# Nanobody variants against the nickel incorporation protein HypA

A histidine on a β-strand supplies the only aromatic ring at this site on HypA, a bacterial hydrogenase nickel incorporation protein. Next to it runs a strand with backbone available for hydrogen bonding, and beyond that lies a helix bearing glutamines and aliphatic side chains.

Target sequence: MHEASLMANLMRQITSLADVQQVSKVTGVHITLGALSHMSPDHLREHFVHAAQGTVAEGARLDIDARTDITEPQALDIRLDSIEVEGTP

Starting nanobody (VHH): QLQLVESGGGLVQAGGSLRLSCTASGRTGQMGWFRQGPGKEREFVALISGSGGSTYYADSVKGRFTISRDNAKNTLYLQMNSLKSEDTAVYYCAADSPFRIYYDRYAYWGKGTRVTVSS

Modelled complex:
């Protein structure tokens, strides 16, 4: 899996969610890493920092749930769970 | 824990109107309406931002349904006009907290209110 494609897809999901809700700032991003996703938390953090520059998610905390159970249905997946926001009433 | 209670469902003739309400036990962020018709999977109907400034509708209801909210009353509304038999469903209220938005789901769901549209 190409890391650039993964980050582009994650950023599209984040910005689309923020745009729909007219959020002024994303302060946190919650990701689940499947046990077989072949992505380390450290690599994800590095790529996220660069991909978020210039977006509503710039500077956001990245909270990663790195799963260890290879038998889970989503063990191959890297999933956006939620975003934390400010500026919504 | 946030609780959502829908009301306003009932039996109505095709072409008629009905207004659904959903009262939240506390502050909410974005809220939405979903429905599940007989033998169908639950589907998106409408969504409103926490402030009420932005709304989105499924193509099947656009122009006929209006979502709105009154944040002073913690209440979400769905005005349904020009009702059709395919609008028959259990309608569910859904909400996120004001500070966290979930991807592909809502954090809180009501138990639903039934709408039946007779031909």
């Amino acid at each position: 899996m190409h890391e650039a494609s993964l980050m582009a897809n994650l950023m599209r999901q984040i910005t689309s969610l923020a745009d729909v809700q007219q959020v002024s700032k994303v302060t946190g991003v919650h990701i689940t890493l499947g046990a077989l996703s072949h992505m380390s938390p450290d690599h994800l953090r590095e790529h996220f920092v660069h991909a978020a520059q210039g977006t509503v998610a710039e500077g956001a905390r990245l909270d990663i749930d790195a799963r260890t159970d290879i038998t889970e249905p989503q063990a191959l997946d890297i999933r956006l769970d939620s975003i934390e926001v400010e500026g919504t009433p | 824990q946030l609780q959502l209670v829908e009301s306003g469902g009932g039996l109505v003739q095709a072409g008629g109107s009905l207004r659904l309400s959903c009262t939240a036990s506390g502050r909410t962020g974005q809220m939405g309406w979903f429905r599940q018709g007989p033998g169908k999977e639950r589907e998106f109907v409408a969504l409103i931002s926490g402030s009420g400034g932005s709304t989105y509708y499924a193509d099947s209801v656009k122009g006929r349904f209006t979502i709105s909210r009154d944040n002073a009353k913690n209440t979400l509304y769905l005005q349904m006009n020009s009702l059709k038999s395919e609008d028959t469903a259990v309608y569910y209220c859904a909400a996120d907290s004001p500070f966290r938005i979930y991807y592909d789901r809502y954090a809180y769901w009501g138990k639903g209110t039934r709408v039946t549209v007779s031909s």

Residues are numbered sequentially along each chain, not by an antibody scheme. All structures and binding outcomes here are computational estimates, and none has been measured.

In the starting design, the binder loop from Phe99 to Tyr103 pairs with the target strand from Asp81 to Val85. Each candidate is made from the current lead, the best design so far, and compared with it.

## 1. Ile101 to Leu

The binder's Ile101 sits against target Leu17, Gln21, Ile83 and Val85, and its backbone hydrogen-bonds to that of Ile83. Mutation to leucine is computed to be unfavorable, and the starting design remains the current lead. The candidate cannot be placed reliably on the target. Moving the side chain's branch point may spoil the fit in this setting.

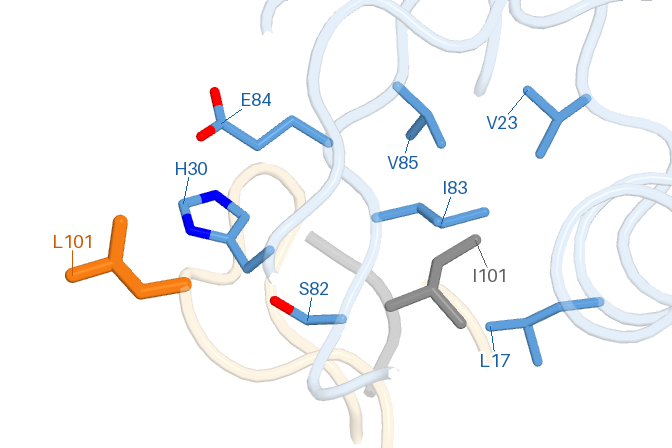
Ile101 to Leu, laid onto the earlier pose, with the old side chain gray, the new one orange and target residues, including Leu17, Ile83 and Val85, blue. Only one of the repeated predictions is pictured each time, with dashes for its possible hydrogen bonds; only those that persist from model to model count as bonds in the text.

## 2. Ser51 to Gly

Ser51 of the binder has no consistent contact with HypA. With glycine, predicted binding is essentially unchanged, so serine stays. Gly51 only grazes target Pro89, which suggests that little is gained or lost.

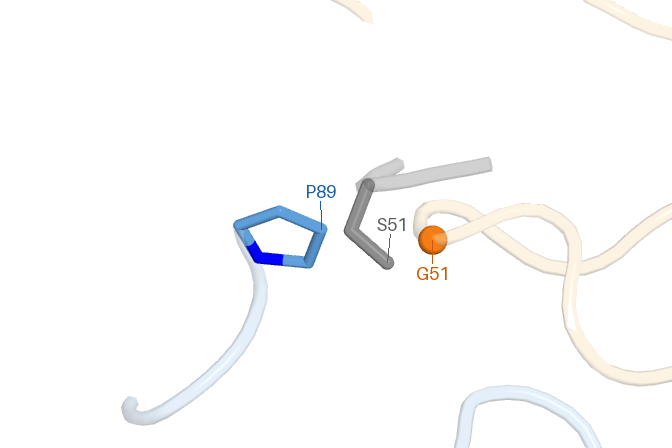
Ser51 to Gly, with target Pro89.

## 3. Arg100 to Tyr

Binder Arg100 lies across target His30, Ser82 and Glu84 and hydrogen-bonds to Ser82. The tyrosine candidate is a much poorer predicted binder and is set aside. It has no dependable bound pose. A rigid, neutral ring probably cannot replace a flexible, positive side chain beside the acidic Glu84.

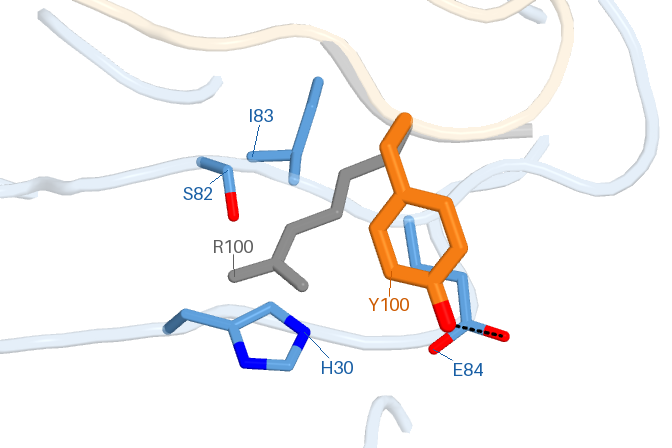
Arg100 to Tyr, with target His30, Ser82, Ile83 and Glu84.

## 4. Gln30 to Lys

The binder's Gln30 rests against target Gln21 and hydrogen-bonds to it. Lysine is predicted to boost binding greatly, and this candidate becomes the current lead. Lys30 engages Gln21 through a backbone hydrogen bond. Its positive charge may suit the C-terminal end of the target helix, although the contacts alone do not explain so large a gain.

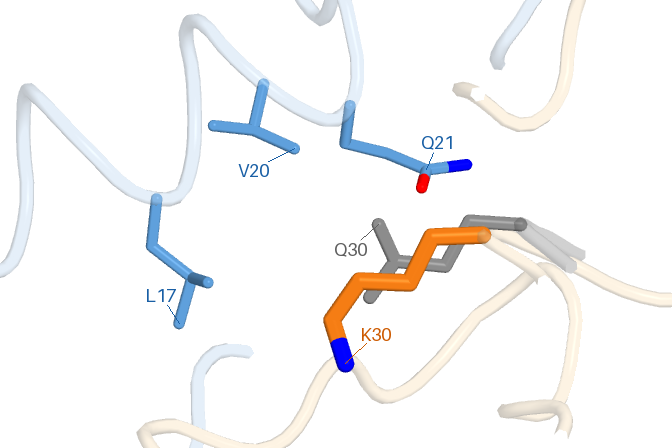
Gln30 to Lys, with target Leu17, Val20 and Gln21.

## 5. Phe99 to Arg

Binder Phe99 meets target Val85 through a hydrogen bond between their backbones. The modelled interaction holds about level with arginine, and the mutation is not kept. Arg99 makes the same bond, so this position seems to contribute mostly through its main chain.

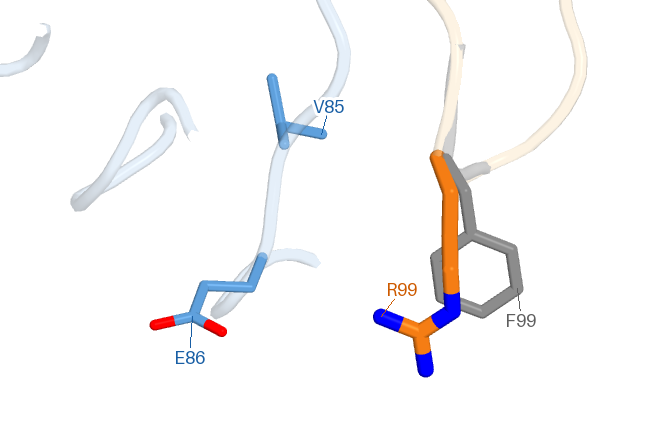
Phe99 to Arg, with target Val85 and Glu86.

## 6. Ile101 to Leu alongside Lys30

In the current lead, binder Ile101 touches target Leu17, Gln21 and Ile83 and pairs with the Ile83 backbone. This time leucine is computed to be favorable, and it is carried forward with Lys30.

Leu101 keeps those contacts while its neighbors adjust. Binder Lys30 now reaches target Leu17, binder Tyr103 leaves it, and binder Gly50 gains a backbone hydrogen bond to target Gln21. Only position 30 distinguishes this design from candidate 1, so the preferred shape at 101 appears to depend on what lies beside it against the helix.

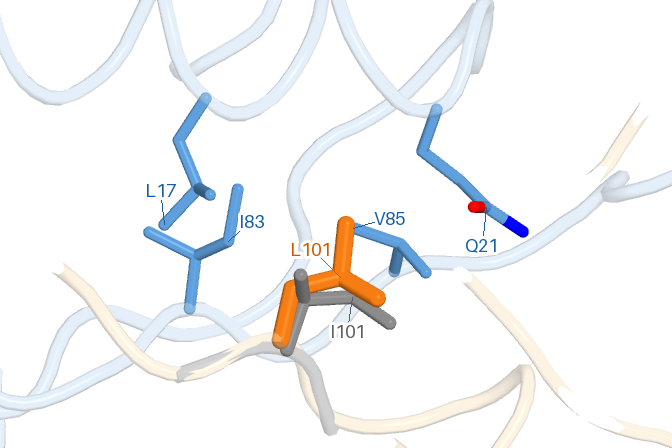
Ile101 to Leu, with target Leu17, Gln21, Ile83 and Val85.

## 7. Arg100 to Thr

Binder Arg100 now hydrogen-bonds to target His30 as well as Ser82, and lies against both and Glu84. Threonine is predicted to diminish binding, so arginine stays. Thr100 only brushes target Ser82, Ile83 and Glu84. It is probably too short to span the strand surface and restore the hydrogen bonds.

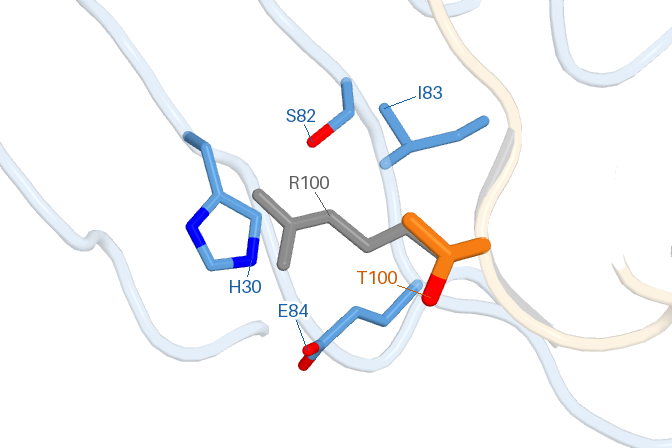
Arg100 to Thr, with target His30, Ser82, Ile83 and Glu84.

## 8. Thr28 to His

Thr28 of the binder makes no lasting contact with the target. With histidine, the modelled interaction gets much weaker, and the current lead stands. His28 also stays clear of HypA, while binder Tyr103 regains contact with target Leu17. These contacts do not explain the loss, though a change in the loop carrying Lys30 is possible.

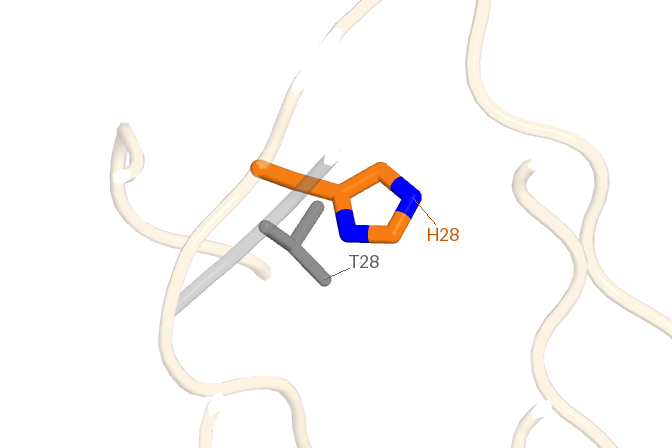
Thr28 to His, with no target residue near enough to be drawn.

## 9. Tyr103 to Val

The binder's Tyr103 leans on target Gln13 and Leu80, hydrogen-bonds to Gln13 and pairs with the backbone of Asp81. Valine is computed to be strongly unfavorable and is dropped. Val103 retains the backbone bond and touches Leu80 and Asp81, but misses Gln13, and binder Lys30 loses target Leu17. The small side chain apparently cannot bridge from strand to helix.

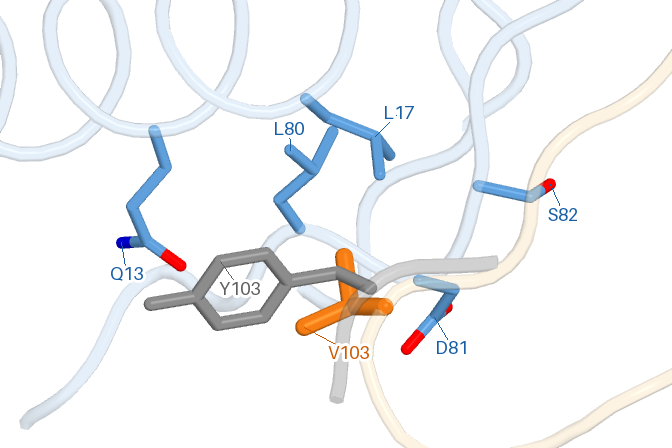
Tyr103 to Val, with target Gln13, Leu17, Leu80 and Asp81.

## 10. Arg100 to Pro

Binder Arg100, which covers target His30, Ser82 and Glu84, lies between residues that bond to the target backbone. Proline here gives a far poorer predicted binder and is not adopted. No trustworthy pose emerges. Besides removing arginine's polar contacts, proline restricts the main chain and may distort the strand pairing on either side.

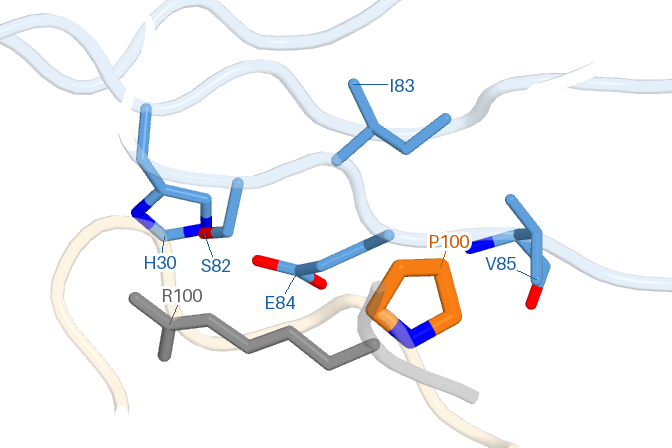
Arg100 to Pro, laid onto the earlier pose, with target His30 and Ser82 through Val85.

## 11. Tyr102 to Lys

Tyr102 of the binder rests on target Ser82. Mutation to lysine is predicted to diminish binding sharply, so tyrosine remains. Lys102 makes only glancing contact with target Leu17, Asp81 and Ser82, and binder Tyr103 picks up Leu17. The broad ring may cover the strand and brace the binder loop in a way that a flexible chain cannot.

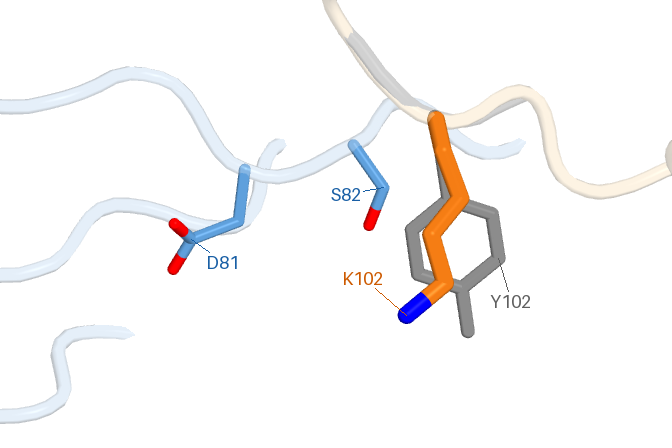
Tyr102 to Lys, with target Asp81 and Ser82.

## 12. Gly50 to Ala

Binder Gly50 has a backbone hydrogen bond with target Gln21. The modelled interaction gets weaker with alanine, and glycine is retained. Ala50 presses against Gln21 without that bond, while binder Pro98 gains a backbone hydrogen bond to the same glutamine. Even a methyl group may crowd Gln21 into a less favorable arrangement.

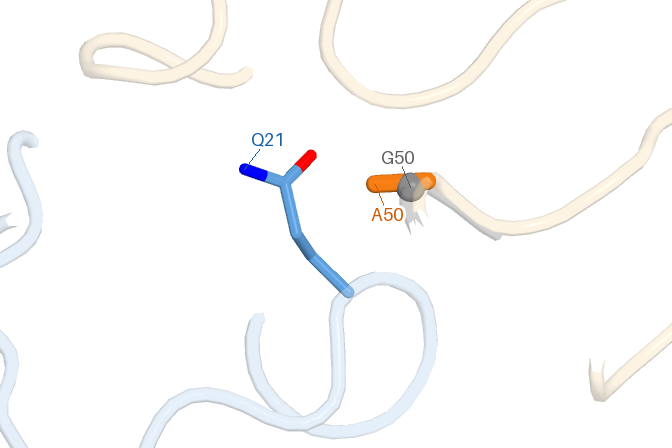
Gly50 to Ala, with target Gln21.

## 13. Ser54 to Arg

In the current lead, binder Ser54 just skims target Gln22. The arginine candidate is a better predicted binder and takes over as the current lead. Arg54 forms a salt bridge with target Asp19 and lies along Gln22. The gain probably comes from length and charge together, which let it reach an acidic helix residue beyond serine's range.

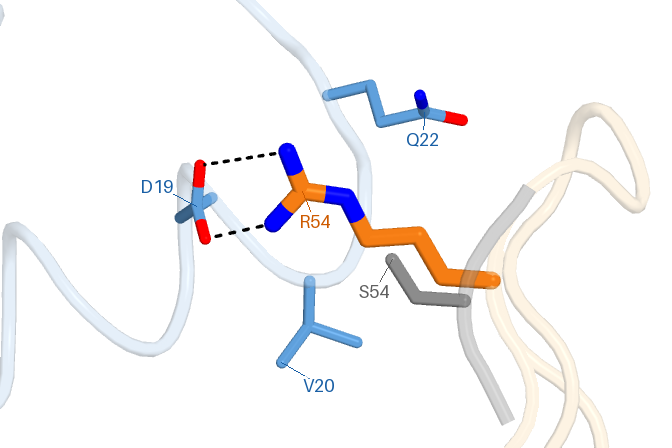
Ser54 to Arg, with target Asp19, Val20 and Gln22.

## 14. Tyr103 to Arg

Binder Tyr103 still touches target Gln13 and Leu80, with hydrogen bonds to Gln13 and the Asp81 backbone. Arginine is computed to be highly unfavorable and is not carried forward. Arg103 makes the same set of contacts, so they do not account for the difference. Taken with the valine result, this suggests a need for both reach and a flat, uncharged surface next to Leu80.

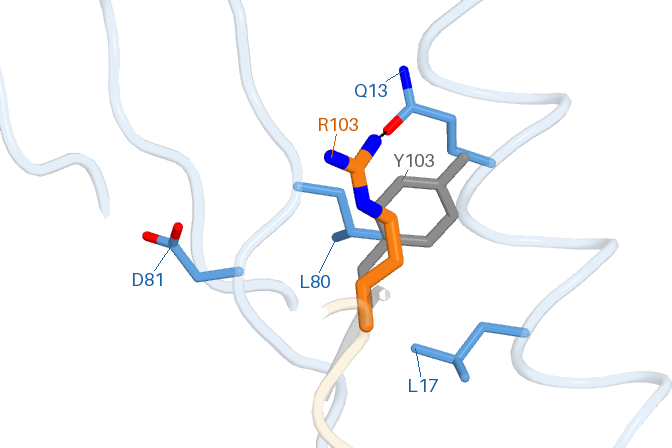
Tyr103 to Arg, with target Gln13, Leu17, Leu80 and Asp81.

## 15. Lys30 to Tyr

The binder's Lys30 lies against target Leu17 and has a backbone hydrogen bond with Gln21. With tyrosine, the modelled interaction gets far weaker, leaving the current lead in place. The candidate's position on HypA is uncertain. A bulky, neutral ring may fit poorly at a helix end that accepts glutamine and favors the slender, charged lysine.

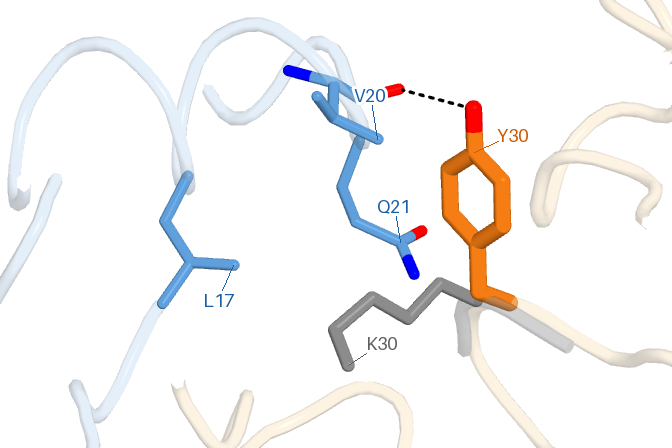
Lys30 to Tyr, with target Leu17, Val20 and Gln21.

## 16. Leu101 to Phe

Binder Leu101 nestles among target Leu17, Gln21, Ile83 and Val85 and pairs with the Ile83 backbone. Phenylalanine is predicted to diminish binding, so leucine is kept. Phe101 preserves these contacts and adds target Val23, while binder Lys30 and Ser49 settle against Gln21. More contact need not mean a better fit, and the ring may overfill the groove between helix and strand.

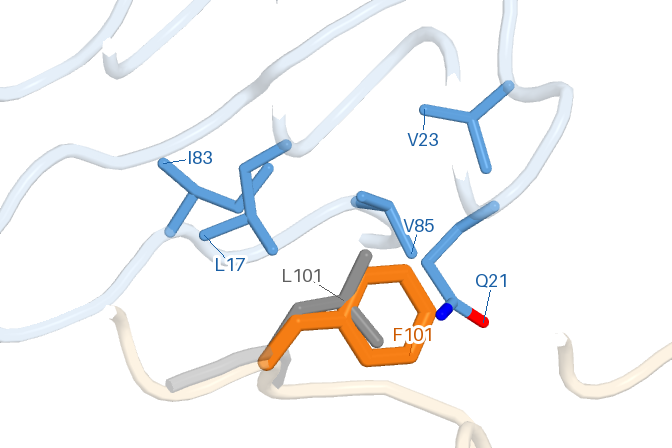
Leu101 to Phe, with target Leu17, Gln21, Val23, Ile83 and Val85.

## 17. Arg105 to Phe

Arg105 of the binder has no persistent partner on the target. Replacing it with phenylalanine gives a poorer predicted binder, and the current lead is unchanged. Phe105 finds no partner either, so direct contacts offer no explanation. Losing a positive charge in the vicinity of target Asp81 could play a part.

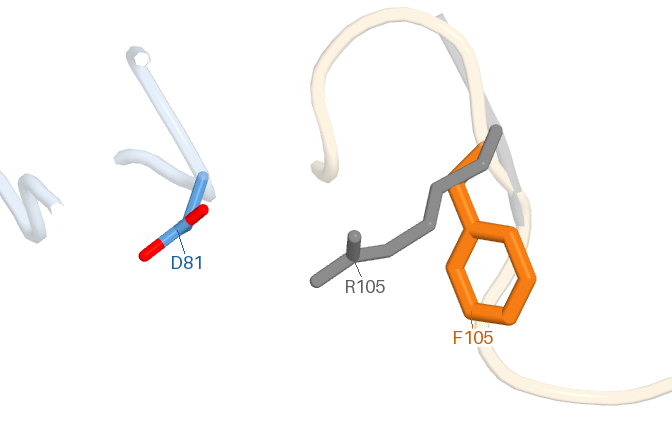
Arg105 to Phe, with target Asp81.

## The resulting design

The best design overall is candidate 13, which combines Gln30 to Lys, Ser54 to Arg and Ile101 to Leu. It is a far better predicted binder than the starting nanobody, and its interface is modelled with confidence.

Final sequence: QLQLVESGGGLVQAGGSLRLSCTASGRTGKMGWFRQGPGKEREFVALISGSGGRTYYADSVKGRFTISRDNAKNTLYLQMNSLKSEDTAVYYCAADSPFRLYYDRYAYWGKGTRVTVSS

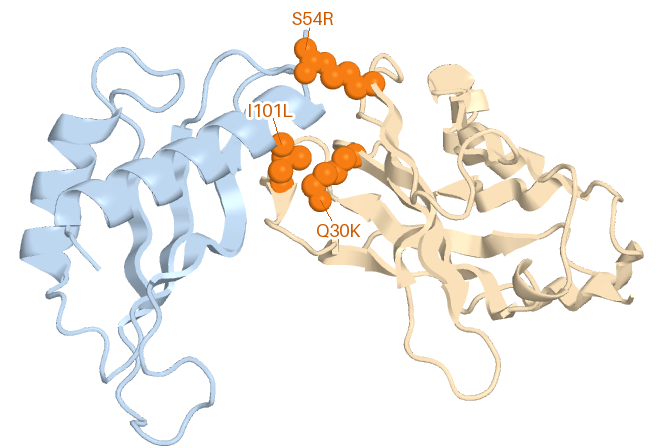
The whole final complex, with HypA pale blue, the nanobody pale orange and the side chains that differ from the start as orange spheres.

## What the predictions favor against HypA

The predictions favor a binder loop that pairs with the target strand, using the backbone at positions 99, 101 and 103 to meet target Val85, Ile83 and Asp81. Position 99 accepts either phenylalanine or arginine, but the following side chains are more constrained. Position 100 favors a long, positive arginine across target His30, Ser82 and Glu84. Position 101 favors a medium-sized aliphatic residue between helix and strand, with leucine ahead of isoleucine once Lys30 is present. Tyrosines do best at 102, over target Ser82, and at 103, spanning target Leu80 and Gln13.

At the end of the target helix, the models prefer long, positive side chains: binder Lys30 beside target Leu17 and Gln21, and binder Arg54 reaching target Asp19. Glycine at binder position 50 allows a backbone hydrogen bond with Gln21, while binder Ser49 and Ser51 hydrogen-bond to target Gln22 in the final model.

The changes to avoid, by these predictions, are aromatic rings at 30, 100 or 101, threonine or proline at 100, added bulk at 50, and loss of the ring at 102 or 103. Thr28 and Arg105 are also worth keeping, since the mutations tried there are computed to be unfavorable even though neither residue steadily touches HypA.